The starting design is a nanobody that sits against a helical face and adjoining loop of a winged helix-turn-helix domain-containing protein from Bacteroidaceae.

Target sequence: MYKAIIGENAGKVWRFLYGSTNHRSKFNEIKEGTGLSDTELATAIGWLARENKIQIDCEQQKGGDKTLYFYLMLNVYF

Starting nanobody: QVQLVESGGGLVQVGGSLRLSCVVSGSVKKLYYIGWYRQAPGKRREMVADIYPNGVKFYAGSVKGRFTISRDNAKKTSYLQMNNVKPEDTGVYYCRLGYGREYWGQGTQVTVSS

In silico complex, binder last:
């Protein structure tokens, strides 16, 4: 996968998350929303994480299960 | 076995309007990512607009306020409404579908005459 393609895919992931409730989503939801393959999504997430634009965290669901979420880290101007 | 067919291109005068359509056929259950791109002679293909299943839309700065992307999931069709067209909008317009991999249409020519 070429570096320029990964950057383009990262842009798609960022834009999808921006429109998502609380600027967060699960892996499969992002995959469906962007139309990316597993590899394309994983590398795009890695790109965003390297740029400090995404955070990965667990949320505990009703029933005690933990679910991994990917959060957009928005820069705040004053 | 996924096919994208653009239509609606043609000759349009500066300041005029044109509506492009992209019909998606084949083994596609849902329109995920849809993007519209264009390529002018001697230039790289550039993104014009995209739309995501959650309804969020983005536009290139050069078309913001003039172009509107939309889609009809029941018809598996995306639209690009081009208003107040400029000579710089001349080029071949392509739709792009993200569905496990990327798919491209054949393109439709838009020519803006002065």
């Amino acid at each position: 996968m070429y570096k320029a393609i990964i950057g383009e895919n990262a842009g798609k992931v960022w834009r999808f998350l921006y429109g998502s409730t609380n600027h967060r989503s699960k892996f499969n939801e992002i995959k469906e929303g962007t139309g990316l393959s597993d590899t394309e999504l994983a590398t795009a997430i890695g790109w965003l994480a390297r740029e400090n634009k995404i955070q990965i965290d667990c949320e505990q669901q009703k029933g005690g299960d933990k679910t991994l979420y990917f959060y957009l880290m928005l820069n705040v101007y004053f | 076995q996924v096919q994208l067919v653009e239509s609606g291109g043609g000759l349009v005068q500066v300041g005029g309007s044109l509506r492009l359509s992209c019909v998606v056929s084949g083994s596609v259950k849902k329109l995920y990512y849809i993007g519209w791109y264009r390529q002018a002679p001697g230039k790289r293909r550039e993104m014009v607009a995209d739309i995501y299943p959650n309804g969020v839309k983005f536009y290139a700065g050069s078309v913001k306020g003039r172009f509107t992307i939309s889609r009809d999931n029941a018809k598996k069709t995306s639209y690009l409404q081009m208003n107040n067209v400029k000579p710089e909008d001349t080029g071949v317009y392509y739709c792009r579908l993200g569905y496990g991999r990327e798919y491209w249409g054949q393109g439709t020519q838009v020519t803006v005459s002065s």

Residues are numbered sequentially along each chain, not by an antibody scheme. All structures and outcomes here are computed, and only experiments could confirm them.

CDR2 supplies much of the interface: Asp50 and Tyr52 engage target Arg15, while Pro53, Asn54, Val56 and Phe58 cover the surrounding surface. In CDR1, Tyr32 and Tyr33 rest on the target's Glu32 to Gly35 segment, with Tyr33 also reaching target Lys12. Framework Tyr37 and CDR3 Arg96 meet target Glu8, and binder Gly100 hydrogen bonds to target Gly35. Each trial modifies the best design so far, called the reference, and is compared with it.

## Trial 1: Asn54Ala

Predicted affinity decreases with Asn54Ala. In the reference, this CDR2 asparagine hydrogen bonds to the backbone of target Phe16 and lies against Phe16 and Gly19. The variant cannot be placed reliably, but a methyl side chain cannot form that bond, which may explain the loss.

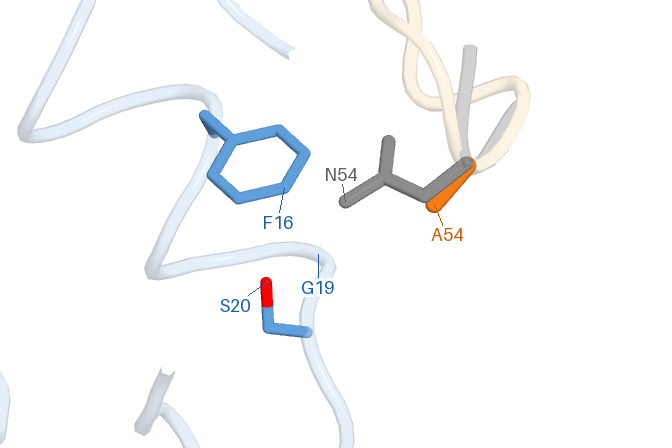
Asn54Ala laid onto the reference pose, with the old side chain in gray, the new one in orange and target Phe16, Gly19 and Ser20 in blue. The close-ups each come from a single predicted structure, whose polar contacts are dashed; the text goes by what most predictions agree on, which may be fewer bonds.

## Trial 2: Tyr32Pro

Tyr32Pro, in CDR1, ranks higher and becomes the reference. Tyrosine rests on target Glu32 and Gly35, whereas proline only grazes that segment. Its neighbours gain contacts, however: binder Lys30 forms a salt bridge with target Glu32, and binder Tyr33 hydrogen bonds to target Lys12 and, backbone to backbone, to Gly33. The benefit may therefore come from how the surrounding loop settles.

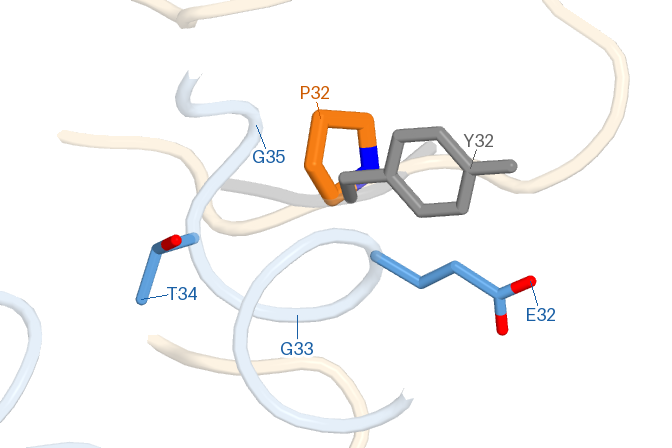
Tyr32Pro beside target Glu32, Gly33, Thr34 and Gly35.

## Trial 3: Gly55Asp

Gly55Asp scores below the reference. This CDR2 glycine has no persistent contact with the target, and the variant's pose is uncertain, so contacts offer no explanation. The turn may depend on glycine's backbone freedom.

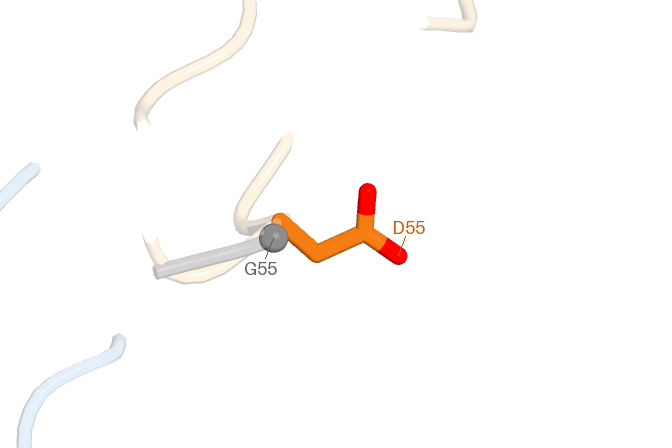
Gly55Asp, with no target residue near enough to be drawn.

## Trial 4: Asn54Ser/Phe58Asp

The double swap Asn54Ser/Phe58Asp ranks far lower. In the reference, Asn54 hydrogen bonds to target Phe16 and Ser20, while Phe58 lies across target Trp14, Arg15 and Tyr18. No dependable pose emerges for the variant. Serine shortens a polar side chain and aspartate brings charge to a largely aromatic patch, but their effects cannot be separated.

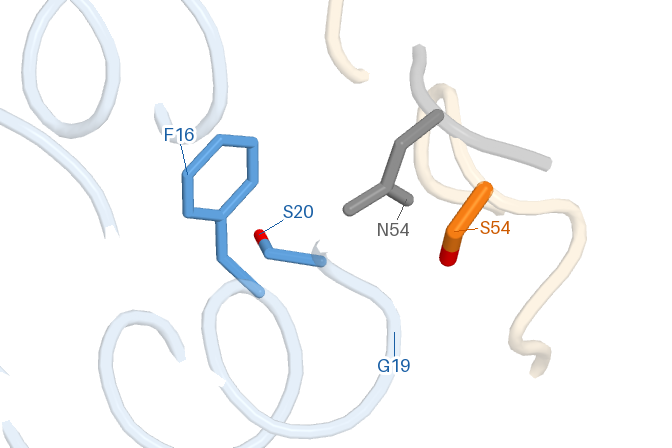
The Asn54Ser swap near target Phe16, Gly19 and Ser20.

## Trial 5: Gly100Lys

With Gly100Lys in CDR3, the modelled interface deteriorates. Both residues make the same backbone hydrogen bond to target Gly35, leaving the decline unexplained by contacts. A long, positively charged side chain may suit this site poorly.

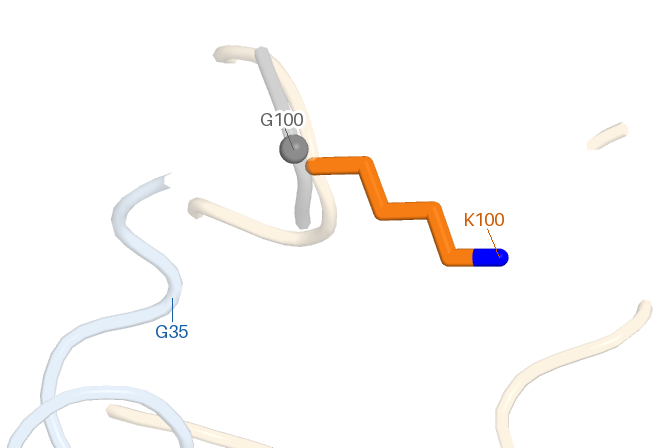
Gly100Lys next to target Gly35.

## Trial 6: Arg96Lys

Arg96Lys sharply decreases predicted affinity. The CDR3 arginine forms a salt bridge with target Glu8, despite lying near the like charge of target Lys12. Lysine preserves the charge, yet the variant has no well-defined placement, suggesting that arginine's reach or broad guanidinium group matters.

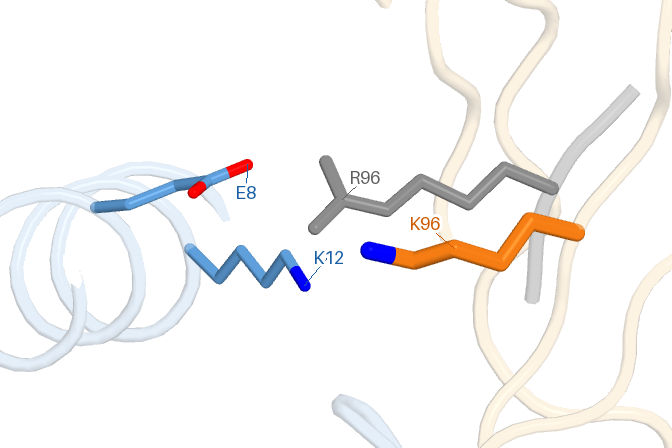
Arg96Lys with target Glu8 and Lys12.

## Trial 7: Glu102Met

The Glu102Met variant ranks lower. In the reference, this CDR3 glutamate forms a salt bridge with target Lys12. Where methionine would sit is unclear, but being neutral it cannot replace the charge pairing, a plausible cause of the decline.

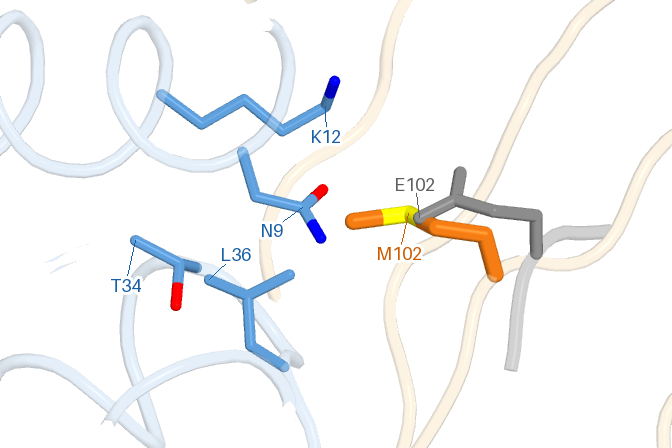
Glu102Met among target Asn9, Lys12, Thr34 and Leu36.

## Trial 8: Val56Ala

Predicted affinity increases with Val56Ala, which joins Tyr32Pro in the reference. The CDR2 valine presses against target Gly19, whereas alanine only brushes Arg15 and Gly19. Binder Phe58 also loses its contact with target Trp14. These losses do not explain the gain, although a smaller side chain may let the loop sit more comfortably against the helix.

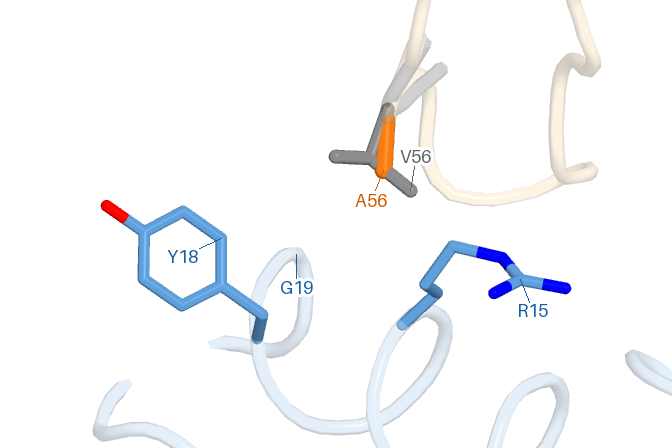
Val56Ala facing target Arg15, Tyr18 and Gly19.

## Trial 9: Gly55Asp/Glu102Ser

Together, Gly55Asp/Glu102Ser score below the reference. Position 55 still makes no lasting target contact, and serine gives up the salt bridge to target Lys12. The CDR1 bonds gained with Tyr32Pro also disappear, although binder Tyr37 and Asn54 gain hydrogen bonds to target Glu8 and the Gly19 backbone, respectively. Because Gly55Asp is unfavorable alone, the serine's share is unknown.

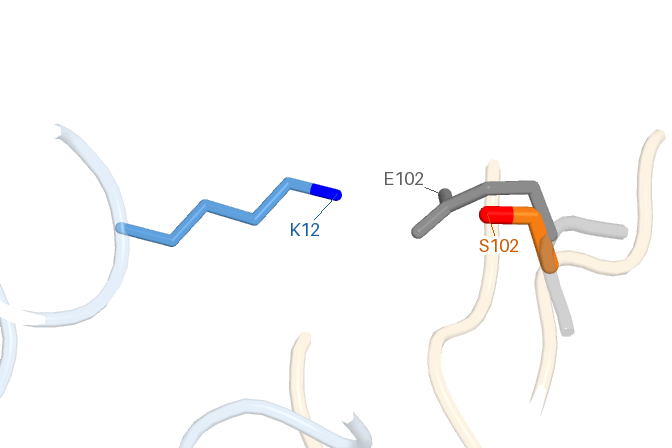
The Glu102Ser swap beside target Lys12.

## Trial 10: Gly100Asn

Gly100Asn leaves predicted affinity essentially unchanged, and the reference keeps glycine. The backbone hydrogen bond to target Gly35 persists. This position can evidently accept a side chain, so the earlier penalty probably reflects lysine's length or charge.

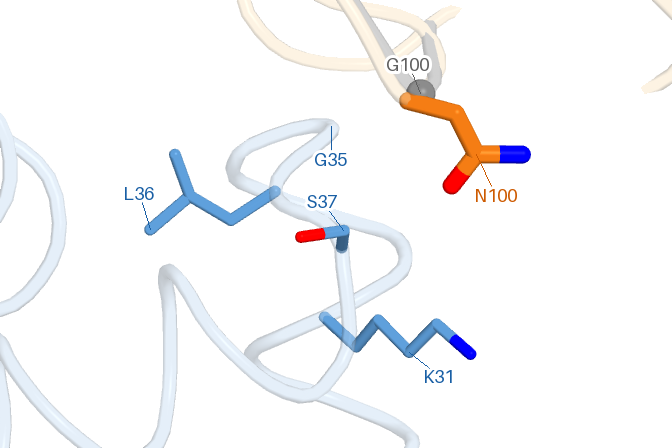
Gly100Asn near target Lys31, Gly35, Leu36 and Ser37.

## Trial 11: Glu102Tyr

The modelled interface deteriorates with Glu102Tyr. Tyrosine finds no stable partner to replace the salt bridge with target Lys12. Binder Tyr33 also loses its hydrogen bond to that lysine, while Pro32 settles against target Gly35. Every neutral replacement tried at position 102 accompanies a decline, consistent with a useful negative charge.

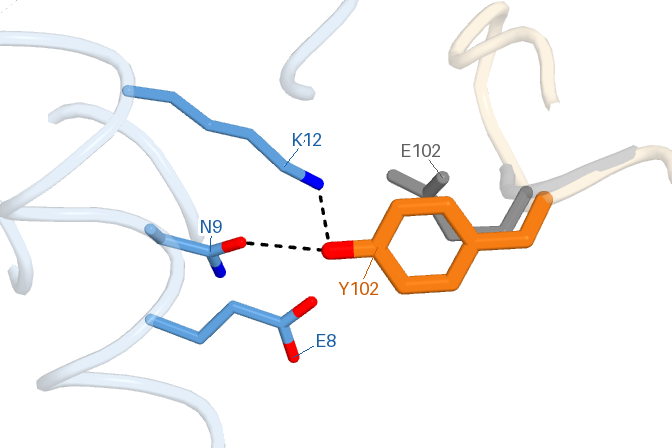
Glu102Tyr with target Glu8, Asn9 and Lys12.

## Trial 12: Pro53Ser

Pro53Ser scores far below the reference. The CDR2 proline rests on target Gly33, whereas serine only skims Phe16 and Gly33. Binder Tyr52 gains contact with target Thr34, but Tyr33 loses its hydrogen bond to target Lys12. A poorly satisfied serine hydroxyl may contribute, though the contacts do not fully explain so large a drop.

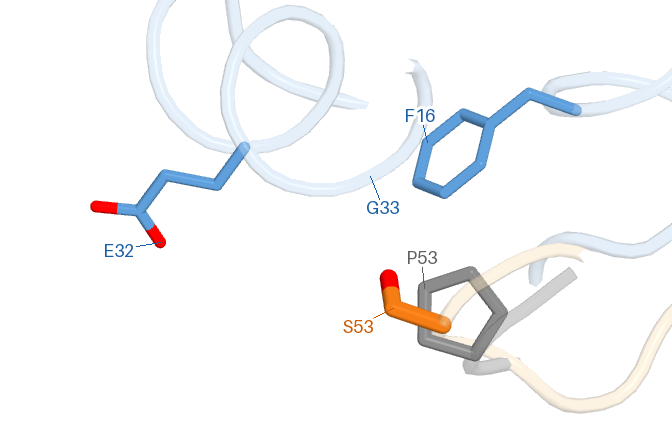
Pro53Ser beside target Phe16, Glu32 and Gly33.

## Trial 13: Tyr33Phe

With Tyr33Phe, predicted affinity decreases. Phenylalanine retains the CDR1 packing against target Lys12 and Thr34 and the backbone bond to Gly33. Only the hydrogen bond to Lys12 disappears, suggesting that the hydroxyl contributes in this reference.

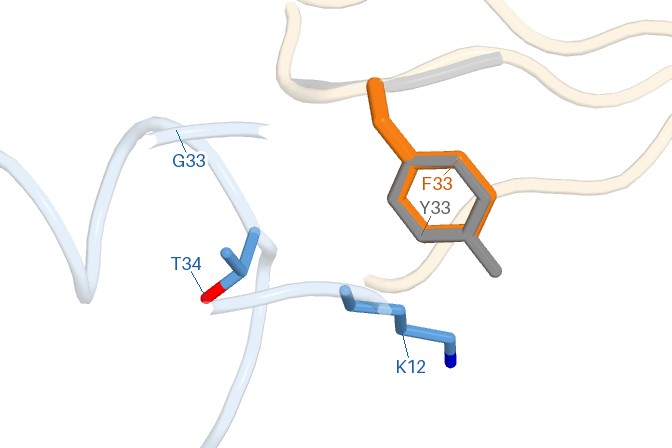
Tyr33Phe against target Lys12, Gly33 and Thr34.

## Trial 14: Pro32Gln/Pro53Gly

The modelled interface improves with Pro32Gln/Pro53Gly, and both swaps enter the reference. Glutamine lies against target Glu32 and Gly35, which proline only grazes, while glycine trades packing on target Gly33 for a backbone hydrogen bond. Binder Tyr52 gains contact with target Thr34, and Tyr99 adds a backbone bond to target Gly35.

These gains apparently outweigh the loss of the Lys30 salt bridge and both Tyr33 hydrogen bonds on the binder. Glycine may allow a closer backbone approach than serine does, but neither swap can be credited alone.

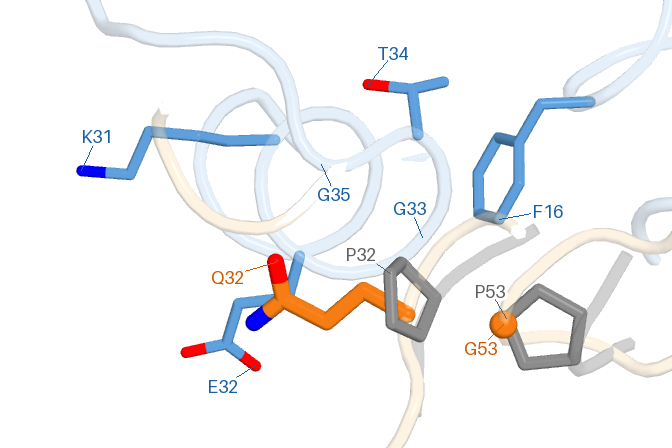
Pro32Gln/Pro53Gly with target Phe16 and the segment from Lys31 to Gly35.

## Trial 15: Tyr33Ile

Tyr33Ile ranks far lower. Even without its hydrogen bonds, the reference tyrosine covers target Lys12 and Thr34. The variant's binding geometry is unresolved, but branched isoleucine probably cannot reproduce the ring's flat surface.

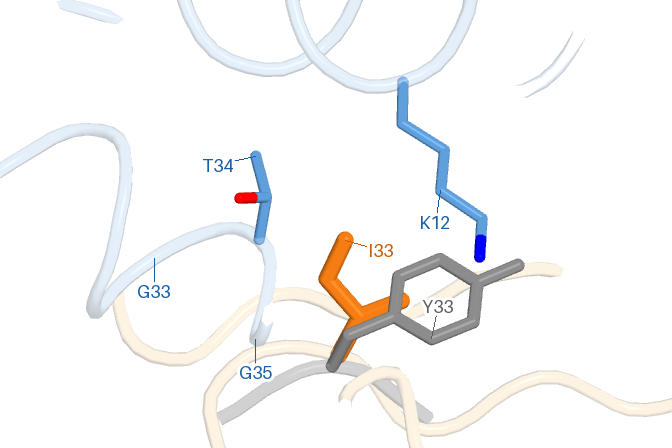
Tyr33Ile laid onto the reference pose, near target Lys12, Gly33, Thr34 and Gly35.

## Trial 16: Phe58Leu

Predicted affinity decreases steeply with Phe58Leu. The CDR2 phenylalanine lies against target Arg15 and Tyr18, while the leucine variant yields no trustworthy pose. Hydrophobicity alone seems insufficient, perhaps because an aromatic ring pairs better with guanidinium and phenol groups.

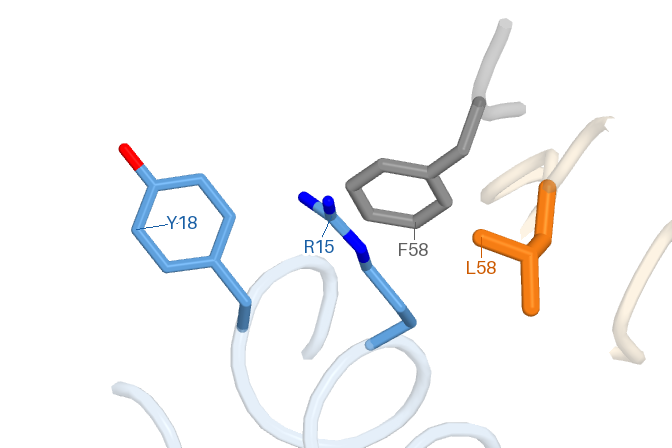
Phe58Leu beside target Arg15 and Tyr18.

## What the predictions favor

The best design comes from trial 14. It differs from the start by Tyr32Gln/Pro53Gly/Val56Ala and ranks far higher, with an interface predicted at moderate confidence.

Final nanobody: QVQLVESGGGLVQVGGSLRLSCVVSGSVKKLQYIGWYRQAPGKRREMVADIYGNGAKFYAGSVKGRFTISRDNAKKTSYLQMNNVKPEDTGVYYCRLGYGREYWGQGTQVTVSS

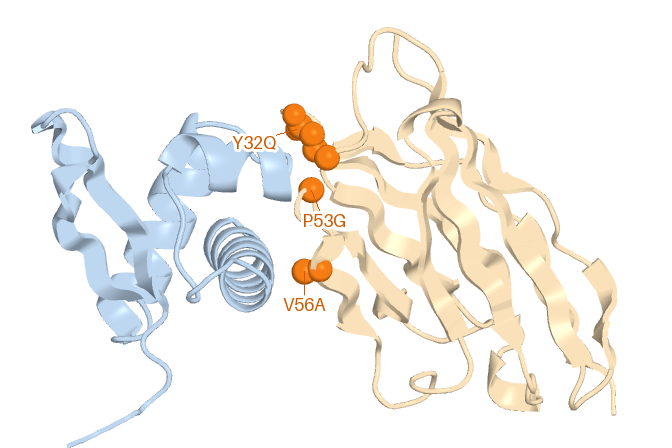
The whole final complex, with the target in pale blue, the binder in pale orange and side chains that differ from the start as orange spheres.

Against the target's helical face, the predictions favor aromatic residues at binder positions 33 and 58, arginine at 96 opposite target Glu8, and asparagine at 54 to reach the target Phe16 backbone. Binder Asp50 and Tyr52 hold target Arg15, though neither is varied. Glutamate is preferred at 102, although its salt bridge is not among the final contacts.

Along the target's Glu32 to Gly35 segment, they favor binder Gln32 paired with Gly53, and backbone hydrogen bonds from positions 53, 99 and 100. Small residues suit the CDR2 turn, with glycine at 55 and alanine at 56. The predictions disfavor serine at 53, aspartate at 55 and lysine at 100 of the binder, and strongly penalize seemingly conservative swaps: lysine for Arg96, or an aliphatic side chain for the ring at 33 or 58.